# Exploring a nanobody against an EthD domain-containing protein

Our target was an EthD domain-containing protein from an Acidobacteriota bacterium.

Target sequence: MCYNHEKNNGGNIMYVIRNVFKCKPGKAKAAIDKFKAAHALMSDMNLGERILVDEVASFWTVVVEVTVDDLAAFGQAMQDRGSREDVQSAMSGYMDLVDSGYREVFRVA

Starting nanobody, numbered sequentially along the chain: EVQLVESGGGVVQPGGSLRLSCVASRISVSTVHVAWYRQTPGNQRDWLATILAPGFIEYADSVKGRFTVSRDNAKNTVYLQMNSLRPEDTALYYCRDMRDSYWGQGTLVTVSS

Backbone model:
């Protein structure tokens, strides 16, 4: 269940990271395309991400969800990738698509 | 309640450098999307750069290559490193949690020859 497809994580603490993006009207698909492009450049991480959109929720909400077993290591790896020029280029223009957002982290009970 | 506070502004000569800080309180800076803006009198605030909670970074074309955003989770701070400063960079600088619509007091940067 971790993003690296580790076997048998039954004894390990797992965390679900939800990155919530509140997109501008009609811009959710374009935002998803950018997130997918950026994630493809980080394929070595085996993110295993799930991208959710509002079904019955605030309009134009995109959630990118990842399950991990080490918050600090994952956070550092993502921050390092986010500084790369190719990832920045893939994400270029997201400010025209996204109004706001936040991040939530849950521990799997 | 104000959760992000800008600081580090000052007077610098053209070509100089300055690092601005955006210090979070009562929230973890890693749980928010943070954007930097600047404003000159009589004008709208201009977006400069954003670091999203997962760590993705984007820059406005006007500052790309000169400004760098970074985040130090241990100090609960987002930084804006400004290099090769020009007189047109003179402005009041703001950081904003993208969940909120309010603005802080800002930090003044003056680039003068």
């Amino acid at each position: 269940m971790c993003y690296n497809h580790e076997k048998n994580n039954g004894g390990n603490i797992m965390y679900v990271i939800r990155n919530v993006f509140k997109c501008k009207p009609g811009k959710a698909k374009a935002a998803i395309d950018k997130f997918k492009a950026a994630h493809a450049l980080m394929s070595d991480m085996n993110l295993g991400e799930r991208i959710l959109v509002d079904e019955v929720a605030s309009f134009w909400t995109v959630v990118v969800e990842v399950t991990v077993d080490d918050l600090a290591a994952f956070g550092q790896a993502m921050q390092d990738r986010g500084s790369r020029e190719d990832v920045q280029s893939a994400m270029s223009g997201y400010m025209d698509l996204v109004d706001s957002g936040y991040r939530e982290v849950f521990r799997v009970a | 309640e104000v959760q992000l506070v800008e600081s580090g502004g000052g007077v610098v000569q053209p070509g100089g450098s300055l690092r601005l800080s955006c210090v979070a309180s009562r929230i973890s800076v890693s749980t928010v999307h943070v954007a930097w803006y600047r404003q000159t009198p009589g004008n709208q605030r201009d977006w400069l750069a954003t670091i999203l909670a997962p760590g993705f970074i984007e820059y406005a074309d006007s500052v790309k290559g000169r400004f760098t955003v970074s985040r130090d989770n241990a100090k609960n701070t987002v930084y804006l490193q400004m290099n090769s400063l020009r007189p047109e960079d003179t402005a009041l600088y703001y950081c904003r949690d993208m969940r909120d619509s309010y603005w802080g007091q800002g930090t003044l940067v003056t680039v003068s020859s």

Nothing here was measured; every structure and every effect on binding was a prediction.

## Variant 1

We began in the binder's CDR2, with L to F at position 52 and Y to R at position 59. Per the model, binding moved downward relative to the starting design. Neither molecule had a reliable placement on the target, so contacts could not tell us why.

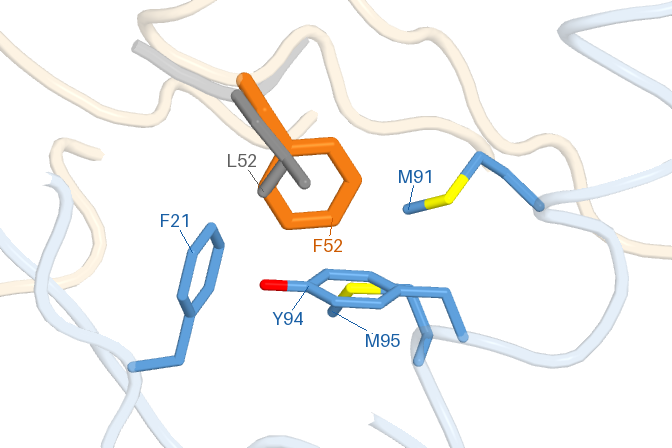
L to F at position 52, with the old side chain gray, the new one orange, and target F21, M91, Y94 and M95 blue. In every panel, a dashed line is a polar contact in that particular model; the text goes by what most predictions agree on, which may be fewer bonds.

## Variant 2

Next came L to P at position 52 and R to L at position 99, in CDR3. Predicted affinity went down. Proline can distort a loop, and leucine removed a positive charge, but without a trustworthy complex we could blame neither.

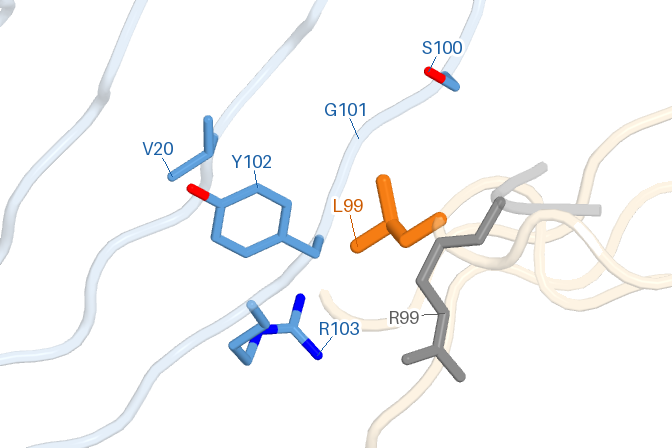
R to L at position 99, near target S100, G101, Y102 and R103.

## Variant 3

Binding was modelled for I to V at position 51, A to V at position 53 and E to K at position 58, which together hurt it. These CDR2 mutations included a charge reversal, but the pose remained too uncertain to interpret.

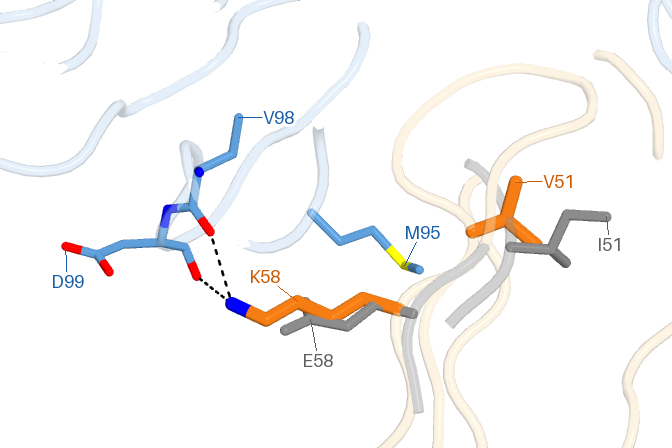
E to K at position 58 and I to V at position 51, with the old binder laid onto the new pose near target M95, V98 and D99.

## Variant 4

With H to D at position 33, in CDR1, the target was expected to be held more weakly. Again there was no dependable structure to explain it, and the starting design remained the current lead.

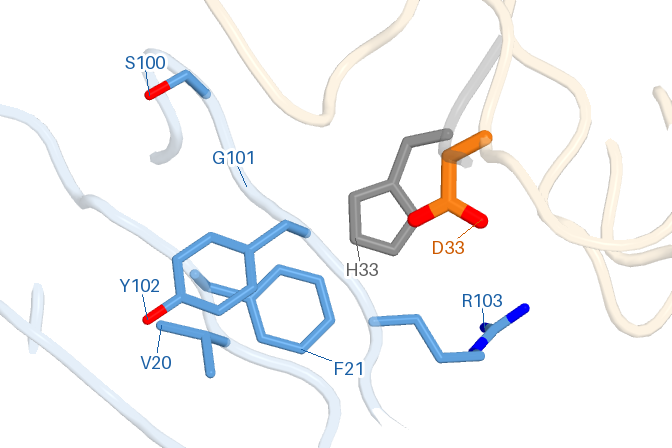
H to D at position 33, near target V20, F21, G101 and Y102.

## Variant 5

E to D at position 58, placed in the current lead, shifted predicted binding very favorably. Now we had a credible pose. Binder D58 lay against target S92 and Y94 and hydrogen-bonded to the backbone of G93 and Y94, while its own backbone also bonded to Y94.

Aspartate kept the charge but was a methylene shorter, which plausibly set its carboxylate at a good distance from those backbone amides. This variant became the current lead.

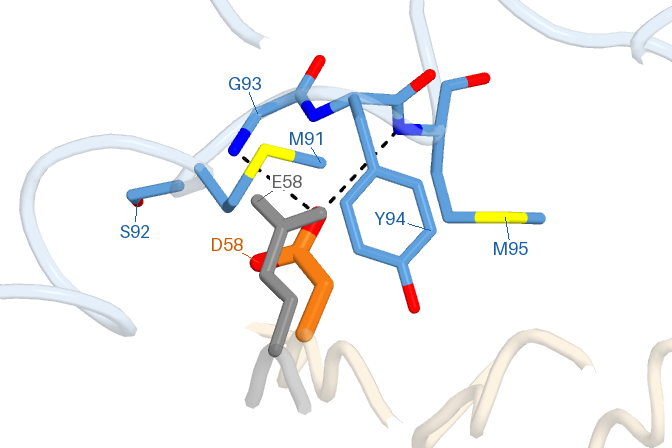
E to D at position 58, beside target S92, G93, Y94 and M95.

## Variant 6

The predicted outcome of T to L at position 31, in CDR1, was a loss. Binder T31 had shared a backbone hydrogen bond with target R103, and leucine rested against that residue instead. Although binder D58 gained contact with target G93, its backbone bond to Y94 disappeared. Binder H33 and P54 also lost their links to target V20 and F21, suggesting a disturbance beyond the mutated site.

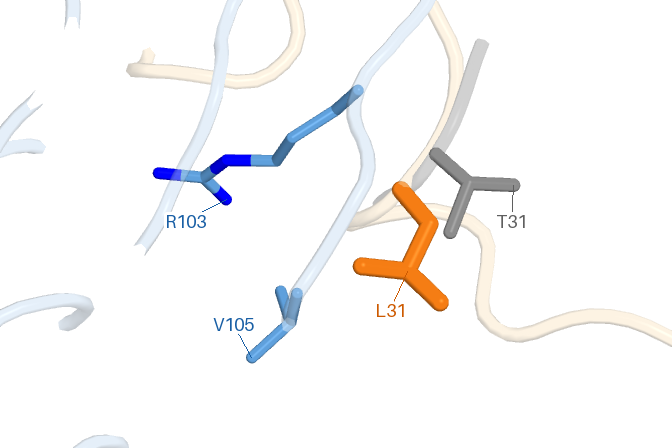
T to L at position 31, beside target R103 and V105.

## Variant 7

After M to G at position 98 and R to K at position 99, modelled binding moved sharply downward. In the current lead's CDR3, M98 had touched target M95 and S100, and R99 had touched target G101 and Y102. The variant could not be placed reliably. Losing methionine's hydrophobic bulk was a plausible cause, though the pair did not isolate it.

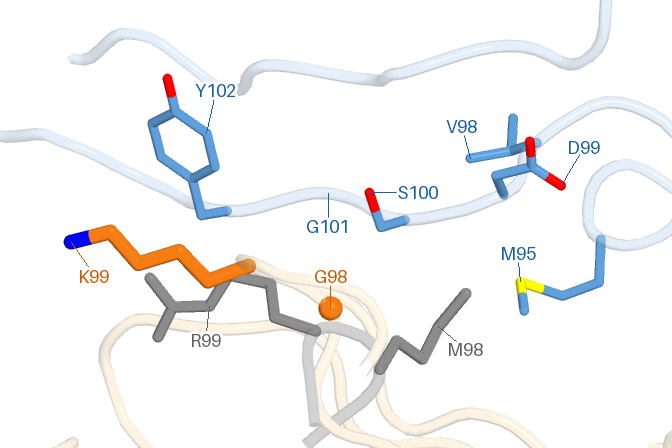
M to G at position 98 and R to K at position 99, near target M95, S100, G101 and Y102.

## Variant 8

For R to K at position 99 with S to G at position 101, predicted affinity went down. Lysine kept contact with target Y102 but lost G101, while binder position 101 made no lasting contact either way.

Binder H33 traded its bonds to the target backbone at V20 and Y102 for a bond to Y94, and binder F56 reached target M78. Those gains apparently did not cover the losses.

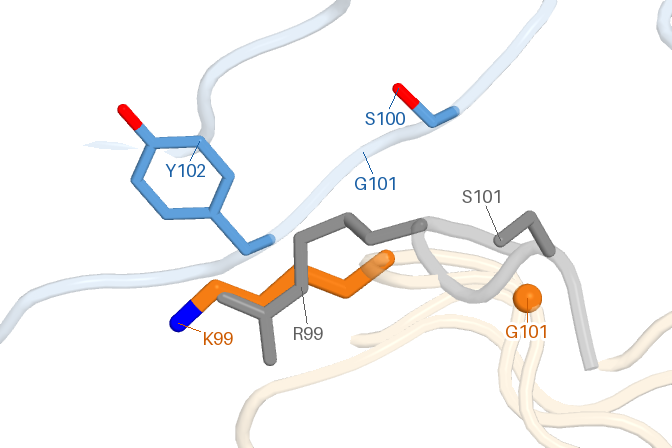
R to K at position 99 and S to G at position 101, near target S100, G101 and Y102.

## Variant 9

Binding was computed for H to D at position 33, P to S at position 54 and M to G at position 98, which hurt it badly. Binder H33 had bonded to the target backbone and nestled against F21, G101 and Y102. Binder P54 had covered target N19 and F21, and binder M98 had met target M95 and S100. With all three replaced, no convincing pose survived, perhaps because so much packing went at once.

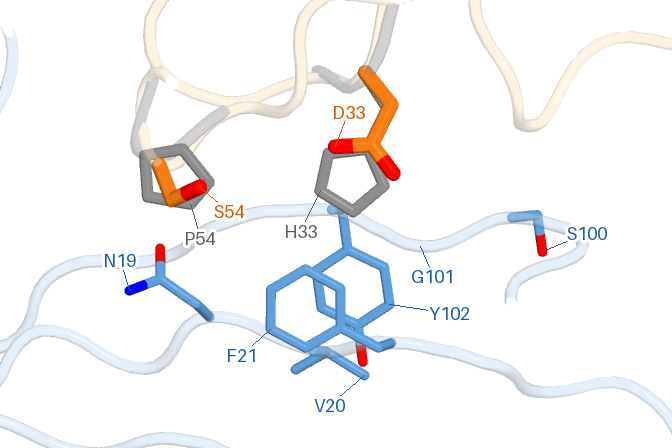
H to D at position 33 and P to S at position 54, laid onto the earlier pose near target N19, V20, F21 and Y102.

## Variant 10

With T to L at position 31 and M to G at position 98, the expected hold on the target was far weaker. Binder L31 retained a backbone hydrogen bond to target R103, but glycine gave up target M95 and S100 and only grazed G101 and Y102.

The pose shifted, with binder H33 leaving target V20 and F21 for N19 and R103. Every variant with glycine at position 98 had fared much worse, hinting that methionine helped seat the binder, though it was never changed alone.

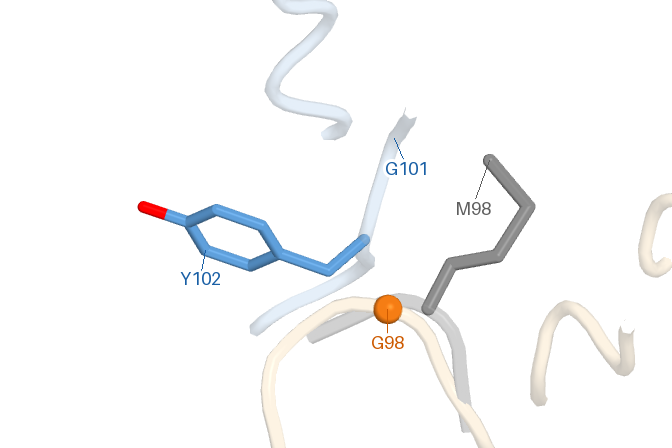
M to G at position 98, with the old binder laid onto the new pose near target G101 and Y102.

## Variant 11

H to D at position 33, placed alone in the current lead, shifted predicted binding very unfavorably. The histidine had bonded to the backbone of target V20 and Y102 and leaned on F21, G101 and Y102. Without it the pose became uncertain, so in this setting a short, charged side chain apparently could not replace the ring.

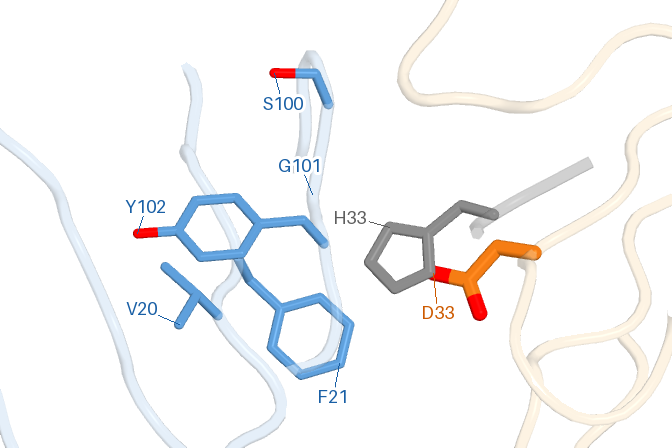
H to D at position 33, beside target V20, F21, G101 and Y102.

## Variant 12

We then had H to D at position 33, I to L at position 57 and R to K at position 99. The predicted outcome was a large improvement.

In place of histidine's bonds to target V20 and Y102, binder D33 hydrogen-bonded to target Y94 and paired backbone to backbone with G101, packing against both. In CDR2, I57 had only brushed target Q88 and Y94, whereas leucine settled against S83 and Q88. Binder K99 kept target Y102 but lost G101.

Elsewhere, binder F56 gained target M78, and framework K64 bonded to target S92. Binder T50 and L52 let go of target Y94 and F21, respectively.

Notice that D33 and K99 had both appeared in losing variants. Their new company may have supported a different arrangement around target Y94, but no single mutation could take the credit. All three joined D58 in the current lead.

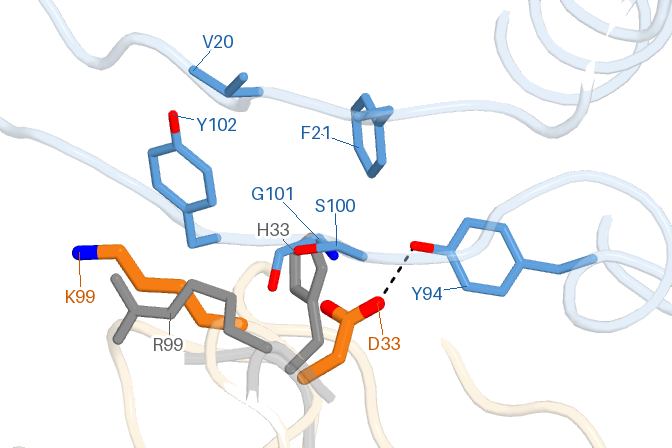
H to D at position 33 and R to K at position 99, near target F21, Y94, G101 and Y102.

## Variant 13

After T to W at position 50 and L to F at position 52, binding moved steeply downward in the model. These CDR2 residues had rested against target M95 and Y94, respectively, and the variant had no dependable pose. There may have been too little room for two aromatic side chains.

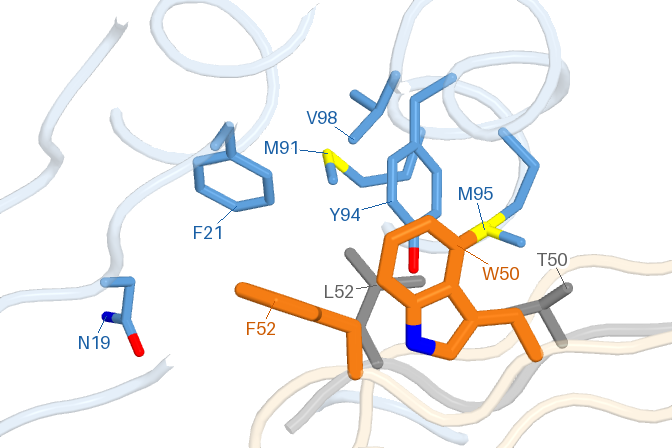
T to W at position 50 and L to F at position 52, near target F21, Y94 and M95.

## Variant 14

For D to S at position 33, A to N at position 53 and D to N at position 58, predicted affinity went down greatly. Binder D33 had held target Y94 and G101, binder A53 had met target Y102 and R103, and binder D58 had bonded to the target backbone from G93 to M95. The pose was now unreliable, possibly because both carboxylates were gone, although the larger residue at position 53 could also have mattered.

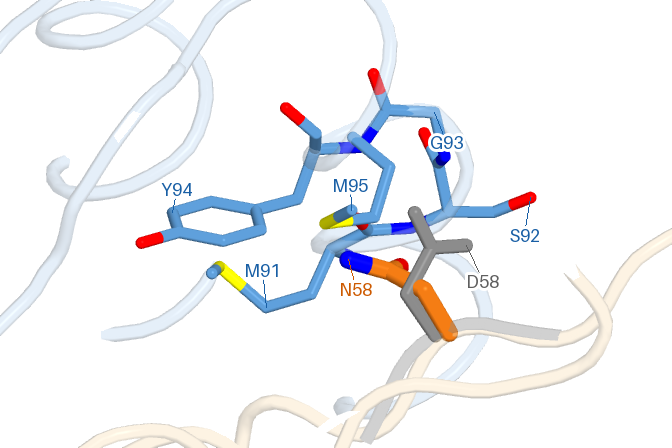
D to N at position 58, laid onto the earlier pose beside target S92, G93, Y94 and M95.

## Variant 15

Binding was modelled for T to L at position 31 and Y to H at position 59, which helped it. Leucine kept the backbone hydrogen bond with target R103 and added packing, plausibly along the arginine's aliphatic stem. Binder position 59 only skimmed target Q88, before and after.

Leucine had lost in an earlier background, so either the rearranged interface or H59 may have made the difference. Both mutations entered the current lead.

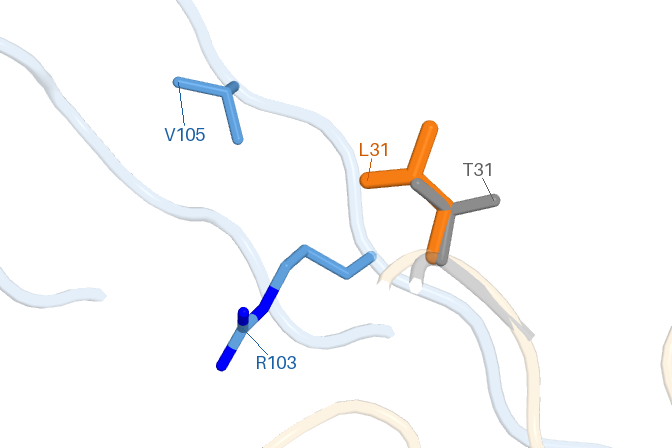
T to L at position 31, next to target R103 and V105.

## Variant 16

With L to F at position 31 and L to F at position 57, the target was predicted to be held far more weakly. Binder F31 preserved the backbone bond, but its packing moved from target R103 to V105. Binder F57 kept target Q88 and lost S83. Binder D33 gained a bond to target G101, while framework R71 lost one to target Q79. The rigid rings may have fitted less well than leucine at one or both sites.

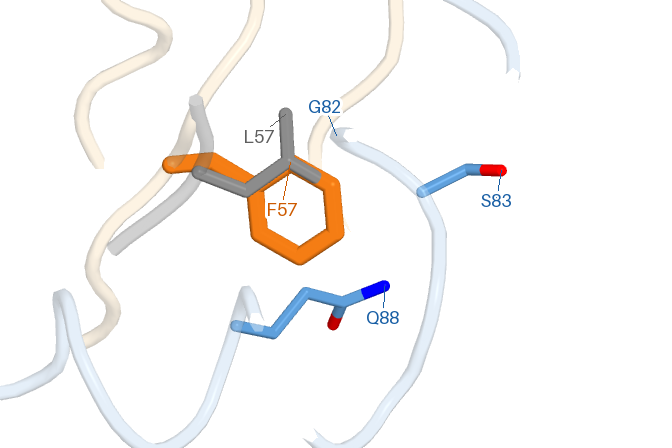
L to F at position 57, near target G82, S83 and Q88.

## The final design and what the target wanted

The best design was variant 15, predicted to bind far better than the start, with a confidently modelled interface. It carried L31, D33, L57, D58, H59 and K99.

Final sequence: EVQLVESGGGVVQPGGSLRLSCVASRISVSLVDVAWYRQTPGNQRDWLATILAPGFLDHADSVKGRFTVSRDNAKNTVYLQMNSLRPEDTALYYCRDMKDSYWGQGTLVTVSS

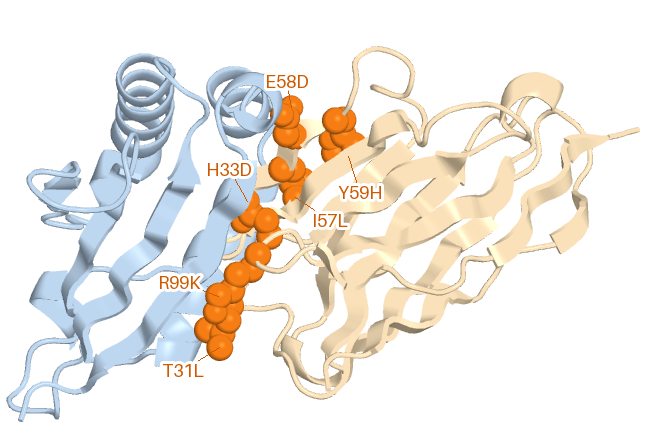
The final complex, with the target pale blue, the binder pale orange, and side chains that differ from the start as orange spheres.

The predictions most clearly favored a short acidic side chain at binder position 58, facing the target backbone from G93 to M95. In CDR1, they favored backbone pairing with target G101 and R103, with leucine at position 31 and aspartate at position 33. Both depended on context: L31 succeeded alongside H59, and D33 alongside L57 and K99.

Around those hydrogen bonds, the favored design relied on packing. Binder F56, never varied, set its aromatic ring among target A38, M42, M78, V87 and M91. Binder W47, T50 and L52 covered target M95 and Y94, binder L57 met target S83 and Q88, and binder K99 lay against target Y102.

What should we avoid? Judging from combined mutations, the predictions disfavored glycine at binder position 98, removing both aspartates, and paired aromatics at positions 50 and 52 or 31 and 57. They favored modest side chains at those packing sites, with the hydrogen bonds to the target backbone preserved.